The target is the transcriptional regulator MraZ from Moorella thermoacetica.

Target sequence: MFMGEYHHTIDDKGRLIIPARFREELGVKFVITKGLDNCLFVYPMQGWAEMEQKLRSLPFTRADARAFVRFFFSGATECELDRQGRILLPGNLREYARLDKEVVVVGVSTRVEIWSRSRWEEYCRETSDQYEALAEKMVDFDI

Starting minibinder sequence: SIRNMSYEERIAMAQELMRAIFSGEAPKAFAKYGMKVKNDRQGARIMFFIIEDLYDLKKRLEQ

Co-folded model of the target and the binder:
């Protein structure tokens, strides 16, 4: 289970330190995908087996379950930690996430997320505003 | 709207979306359910969350 928010920098070669708290659960090899909001998602290599197991517990055919897992992970990039606990982020992923020097590494239950600092701060402000607006609507309707 | 769908309706939706991803039709199929995706890869990333939500819902229904 991944939890916490860590602030790091990406170096000139595109290397980023992974928080020590995440390294044991991620393992030496793991996968990175594009996220939903110009960020990166990082999964342990076992995430494939976990997703397949979840799919098998749902009323889908085994063929559909296997095909989806293969399709999902075929679009992922495999990465390794170096001896200093860093990953090398490919340039196309850095462009997608708009990564600059300052990044935020966030644990989100089953995955790790990598954000640019400015995008993370913007995302958190937007989410906070939405939550407050929802709370006000609930009060107004007094349900 | 997805939030008003039953578990069985959400399962049927998920199966349709999965198969649309395999056939290269994800943008059209996701739009039917109010979700905008650019391509099958983005569809698959959203599908991952749909599956997680369905798994959690199934677990609650079993309690």
């Amino acid at each position: 289970m991944f939890m916490g928010e860590y602030h790091h920098t990406i170096d000139d070669k595109g290397r980023l330190i992974i928080p020590a708290r995440f390294r044991e659960e991620l393992g030496v090899k793991f996968v990175i995908t594009k996220g939903l909001d110009n960020c990166l998602f990082v999964y342990p290599m076992q995430g494939w087996a976990e997703m397949e197991q979840k799919l098998r517990s749902l009323p889908f055919t085994r063929a559909d379950a296997r095909a989806f897992v293969r399709f999902f992970f075929s679009g992922a990039t495999e990465c390794e930690l170096d001896r200093q606990g860093r990953i090398l982020l490919p340039g196309n992923l850095r462009e997608y996430a708009r990564l600059d020097k300052e990044v935020v590494v966030v644990g989100v239950s089953t995955r790790v997320e990598i954000w640019s600092r400015s995008r993370w701060e913007e995302y958190c402000r937007e989410t906070s505003d939405q939550y407050e607006a929802l709370a006000e609507k609930m009060v107004d309707f007094d349900i | 709207s997805i939030r008003n769908m039953s578990y069985e309706e959400r399962i049927a939706m998920a199966q349709e979306l999965m198969r649309a991803i395999f056939s290269g039709e994800a943008p059209k199929a996701f739009a039917k359910y109010g979700m905008k995706v650019k391509n099958d890869r983005q569809g698959a990333r959203i599908m991952f969350f749909i599956i997680e939500d369905l798994y959690d819902l199934k677990k609650r229904l079993e309690q």

Every structure and binding outcome here comes from prediction, and none has been measured.

## Step 1: Glu52 and Lys58

What happens with leucine in place of the binder's Glu52 and glutamine in place of its Lys58? Predicted affinity decreases, so the starting design remains the current lead. Leu52 still touches the target's Met51 but cannot form glutamate's salt bridge to target Lys54. Gln58 stays against target Leu58 and adds a hydrogen bond to the neighboring Ser57 backbone. The lost charge pair may be the cost, though neither replacement is tested alone.

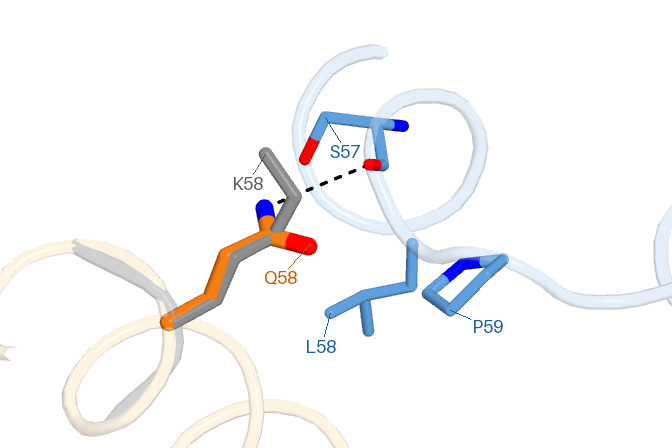
Glutamine (orange) in place of Lys58 (gray), with target Ser57, Leu58 and Pro59 in blue and the old binder overlaid on the new pose. These views use one predicted model apiece and draw its polar contacts as dashes; only those that persist from model to model count as bonds in the text.

## Step 2: Arg19 and Arg41

How does the binder fare with alanine in place of Arg19 and valine in place of Arg41? It is predicted to bind more weakly, and both replacements are dropped. Ala19 still meets target Asp64, but without a salt bridge. Val41 rests on target Asp37, giving up arginine's hydrogen bonds to the target's Ser74 and Phe71 backbone. Both new side chains are short and nonpolar, and either could be responsible.

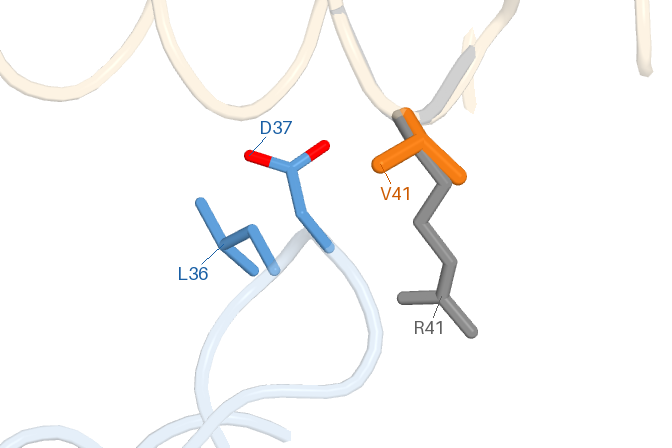
Valine in place of Arg41 beside target Leu36 and Asp37, with the old binder overlaid on the new pose.

## Step 3: Ile51

What does methionine in place of the binder's Ile51 do? Predicted affinity decreases, and isoleucine stays. Ile51 sits against the target's Met51, Leu55 and Phe68. Methionine leaves the first of these and reaches target Leu58 and Phe60, while binder Arg41 and Arg45 lose hydrogen bonds. The longer, more flexible chain may seat the helix differently, so a wider reach need not mean a better fit.

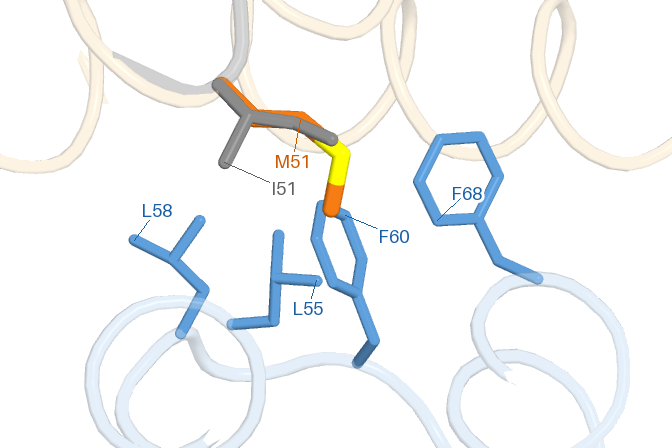
Methionine in place of Ile51 among target Leu55, Leu58, Phe60 and Phe68, with the old binder overlaid on the new pose.

## Step 4: Phe48 and Asp53

What follows from leucine in place of the binder's Phe48 and lysine in place of its Asp53? The design is predicted to bind more tightly and becomes the current lead. Leu48 keeps the target's Met51 and Phe72 as neighbors and trades its Tyr43 for Phe68. Where Asp53 has no lasting partner, Lys53 lies against target Phe141 and forms a salt bridge with target Asp142. Binder Arg10 also engages that phenylalanine.

The charge reversal plausibly recruits the target's C-terminal end, although leucine's fit may contribute. Binder Arg41 loses its hydrogen bonds here too, so they appear dispensable.

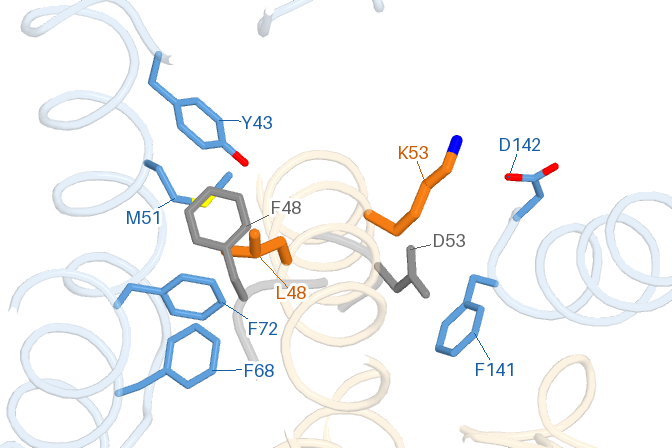
Leucine in place of Phe48 and lysine in place of Asp53, with target Tyr43, Met51, Phe68, Phe72, Phe141 and Asp142.

## Step 5: Arg45 and Ile46

How does the binder respond to tyrosine in place of Arg45 and valine in place of Ile46? Predicted affinity increases, and both are carried forward. Arg45 pairs with target Glu113 but also sits near the positive charge of target Arg111. Tyr45 keeps contact with the target's Leu36 and Phe41, adds its Lys34, Gly35 and Phe72, and hydrogen bonds to that lysine's backbone. Val46 retains target Leu134 and adds Met138. An uncharged ring with a polar tip seems suited to this largely hydrophobic patch, but valine's share cannot be separated.

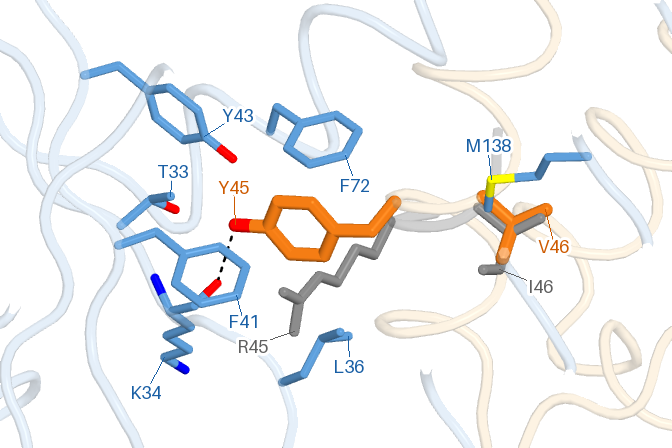
Tyrosine in place of Arg45 and valine in place of Ile46, with target Lys34, Leu36, Phe41, Phe72 and Met138.

## Step 6: Ala14 and Arg41

What if the binder has phenylalanine in place of Ala14 and tyrosine in place of Arg41? It is predicted to bind more weakly, so the current lead stands. Phe14 keeps alanine's contact with target Phe60 and extends to Leu55. Tyr41 stays on target Lys34, without arginine's like charge, and trades target Phe71 for Gly75. Meanwhile, binder Arg19 and Phe22 no longer fit closely against target Asp64, suggesting that one or both rings nudge the first helix out of position.

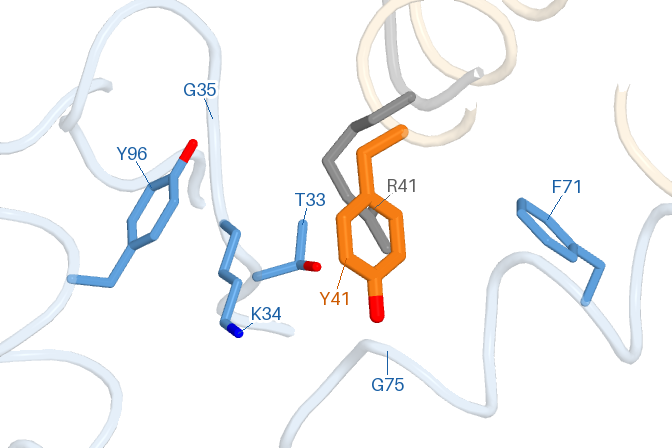
Tyrosine in place of Arg41, with target Lys34, Phe71 and Gly75.

## Step 7: Phe49

What is the effect of tyrosine in place of the binder's Phe49? Predicted affinity is about the same, and the current lead keeps phenylalanine. Either ring leans on target Met138. The added hydroxyl finds no steady hydrogen bond partner on the target, which may be why it matters so little.

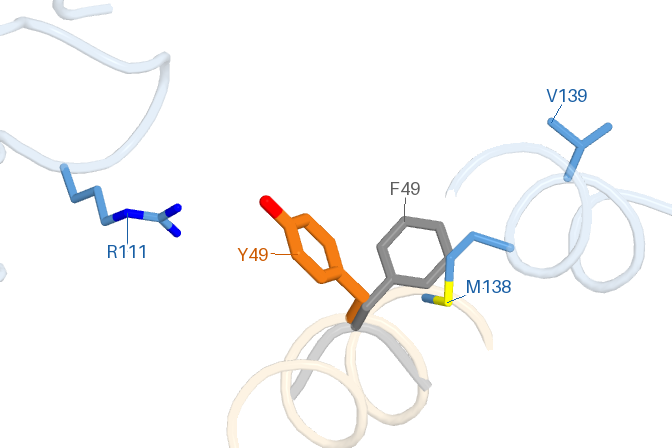
Tyrosine in place of Phe49, with target Arg111, Met138 and Val139.

## Step 8: Arg3

What comes of glutamate in place of the binder's Arg3? Predicted affinity is essentially unchanged, and the replacement is not kept. Arg3, in a loop, touches target Asp140 and Ile143. Glu3 gives up those contacts and puts a negative charge near the aspartate. That looks unfavorable, so the contacts alone do not explain the result.

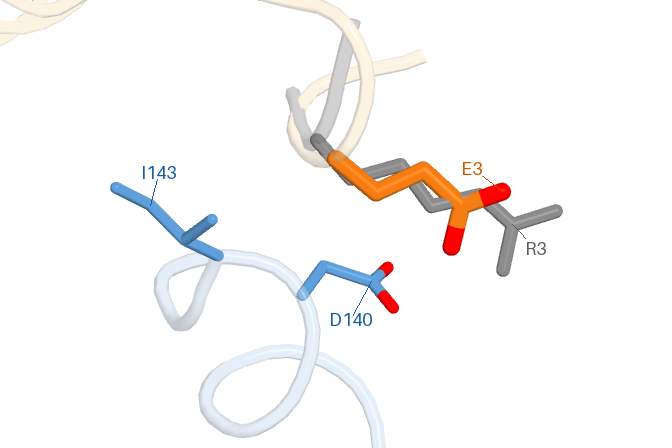
Glutamate in place of Arg3, with target Asp140 and Ile143.

## Step 9: Phe22

How does alanine in place of the binder's Phe22 turn out? This version is predicted to bind more tightly and takes over as the current lead. Phe22 spans the target's Asp64, Ala67 and Phe68, of which Ala22 reaches only Ala67. Elsewhere, however, binder Tyr7 meets target Pro59, binder Ile21 meets target Phe68, and binder Gln15 hydrogen bonds to the backbone of target Thr61. Despite some losses at binder Arg3 and Ile51, removing the ring probably lets the first helix settle better.

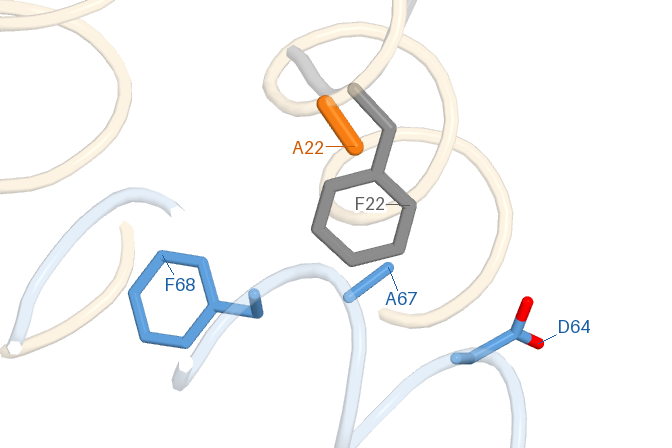
Alanine in place of Phe22, with target Asp64, Ala67 and Phe68.

## Step 10: Arg3 and Arg41

What do serine in place of Arg3 and tryptophan in place of Arg41 do to the binder? Predicted affinity decreases sharply, and neither is kept. Arg3 now only grazes the target, whereas Ser3 makes a backbone-to-backbone hydrogen bond with target Asp140. Trp41 stays on target Lys34 and adds Phe71, but binder Gln15 loses its bond to target Thr61. Since position 3 tolerates even a charge reversal, the bulky tryptophan is the likelier cause, though the contacts do not account for so large a drop.

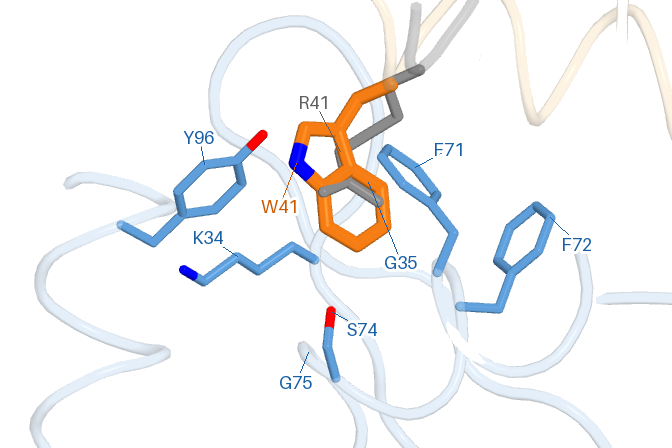
Tryptophan in place of Arg41, with target Lys34, Phe71, Ser74 and Tyr96.

## Step 11: Arg41 and Phe49

Where do lysine in place of Arg41 and glutamate in place of Phe49 leave the binder? It is predicted to bind more weakly, and the current lead is retained. Position 41 moves from target Lys34 to Leu36, while Glu49 takes over the ring's contact with target Met138. Each new side chain thus brings a charge toward a hydrophobic residue without forming a salt bridge to the target. Shedding water from either could be costly.

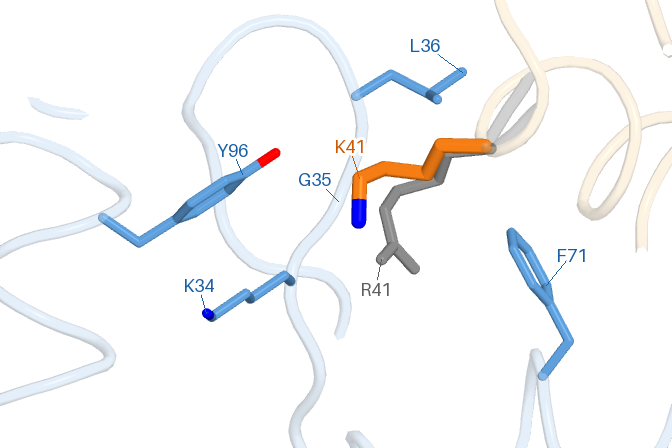
Lysine in place of Arg41, with target Lys34, Gly35, Leu36 and Phe71.

## Step 12: Arg19 and Tyr45

What about isoleucine in place of the binder's Arg19 and phenylalanine in place of its Tyr45? Predicted affinity decreases, so both are set aside. Ile19 touches target Asp64 but cannot pair with its charge. Phe45 keeps tyrosine's packing and adds target Tyr43, yet loses the hydrogen bond to the target's Lys34 backbone. With packing preserved, one or both of the missing polar interactions probably matter.

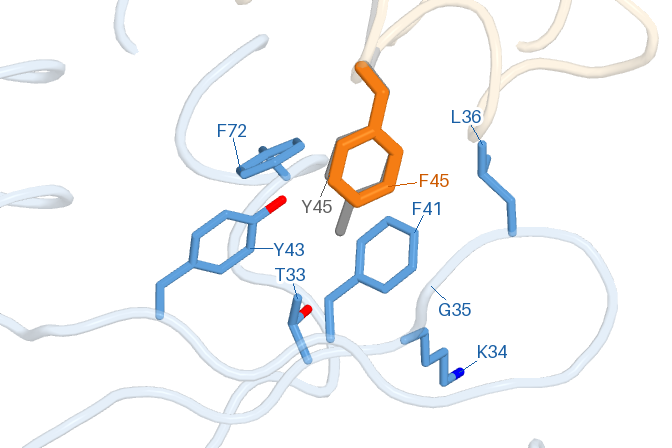
Phenylalanine in place of Tyr45, with target Lys34, Leu36, Phe41, Tyr43 and Phe72.

## Step 13: Arg3

How does the binder do with alanine in place of Arg3? Predicted affinity holds roughly level, and arginine stays. Ala3 rests on target Asp140, whereas arginine only brushes that residue and its neighbors. This loop side chain seems to contribute little, which strengthens the suspicion about tryptophan in step 10.

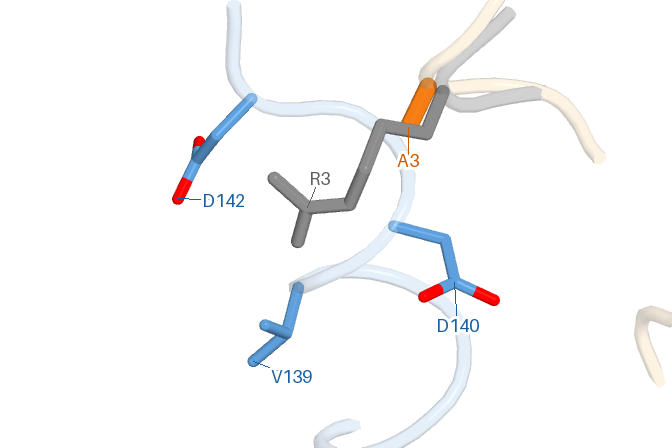
Alanine in place of Arg3, with target Val139, Asp140 and Asp142.

## Step 14: Ile11 and Phe49

What results from phenylalanine in place of the binder's Ile11 and proline in place of its Phe49? The design is predicted to bind about as tightly as before, and the current lead continues. Phe11 keeps the target's Pro59 and Phe60 but leaves its Leu58. Pro49 loses target Met138 and finds no other lasting contact. Proline usually strains a helix, so this tolerance is surprising. The ring at position 49 may be unnecessary, unless the replacements offset each other.

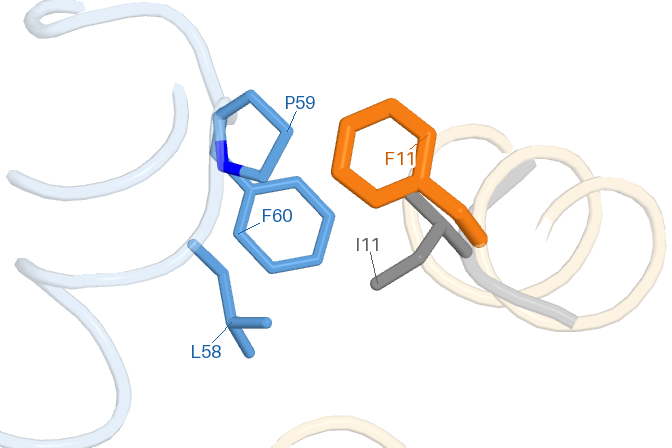
Phenylalanine in place of Ile11, with target Leu58, Pro59 and Phe60.

## Step 15: Gln15

What happens with asparagine in place of the binder's Gln15? Predicted affinity increases, making this design the current lead. Gln15 touches target Phe60 and hydrogen bonds to the backbone of target Thr61. Asn15 preserves those interactions, adds a hydrogen bond to the threonine's side chain, and nestles against target Thr61 and Asp64. Binder Met18 also gains target Ala65, and binder Ile51 gains target Phe60. Shorter by one carbon, asparagine appears to hold its amide at a better distance from this target loop.

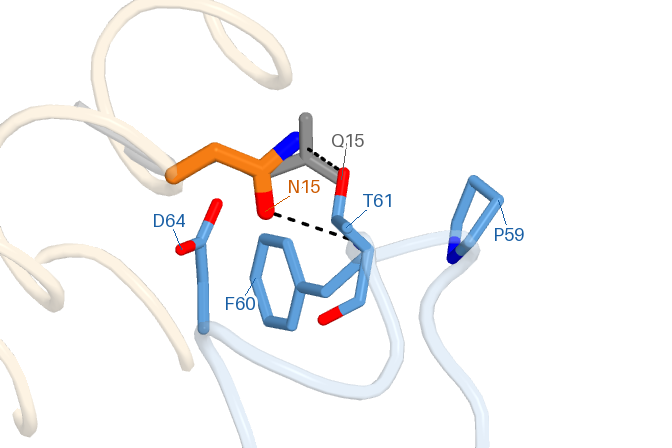
Asparagine in place of Gln15, with target Pro59, Phe60, Thr61 and Asp64.

## Step 16: Asn15 and Tyr45

How do aspartate in place of Asn15 and histidine in place of Tyr45 affect the binder? It is predicted to bind far more weakly, and neither replacement is adopted. Both residues keep their predecessors' partners and hydrogen bonds, but Asp15 sets a negative charge beside target Asp64. Repulsion is a plausible cause, although histidine's smaller, more polar ring may also be a poorer match for target Leu36, Phe41 and Phe72.

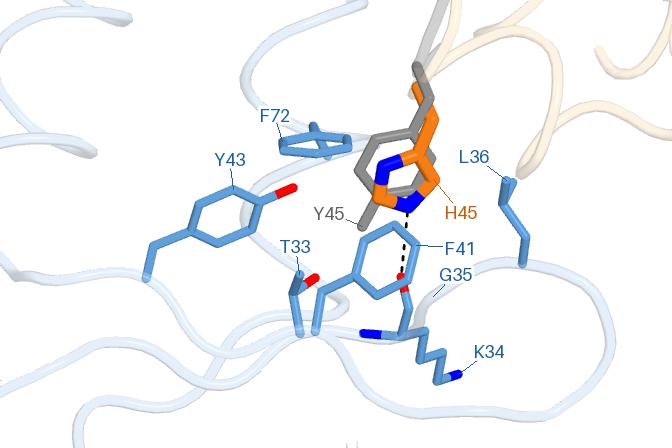
Histidine in place of Tyr45, with target Lys34, Gly35, Leu36, Phe41 and Phe72.

## What the predictions favor

The best design overall comes from step 15 and is predicted to bind far more tightly than the start, with a confidently modelled interface. Its retained replacements are Asn15, Ala22, Tyr45, Val46, Leu48 and Lys53.

Final sequence: SIRNMSYEERIAMANELMRAIASGEAPKAFAKYGMKVKNDRQGAYVMLFIIEKLYDLKKRLEQ

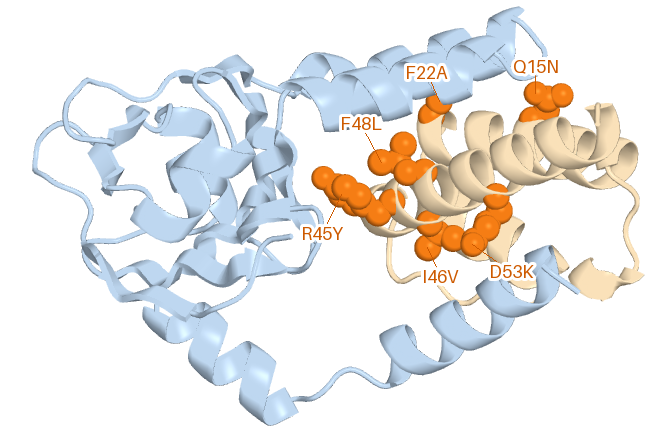
The final complex, with the target in pale blue, the binder in pale orange and side chains that differ from the start as orange spheres.

The predictions favor a hydrophobic core in which binder Met18, Ile21, Ala44, Met47, Leu48 and Ile51 cover the target's Phe60, Phe68, Phe71 and Phe72. Single replacements give the clearest guidance for the binder: a short, neutral amide at 15 to bond with target Thr61, a small side chain at 22, and isoleucine over methionine at 51.

Paired replacements support, less directly, tyrosine at binder position 45 for both packing and a hydrogen bond to the target's Lys34 backbone. They also point to complementary charges around the core, with binder Arg19, Glu52 and Lys53 meeting target Asp64, Lys54 and Asp142, respectively.

Binder positions 3 and 49 appear more forgiving, although glutamate at 49 is suspect. Binder Arg41 is best left alone, since every design that replaces it loses predicted affinity, albeit always alongside another change. The predictions argue against breaking the salt bridges, crowding binder positions 14, 22 or 41 with large rings, and placing a negative charge next to the target's Asp64.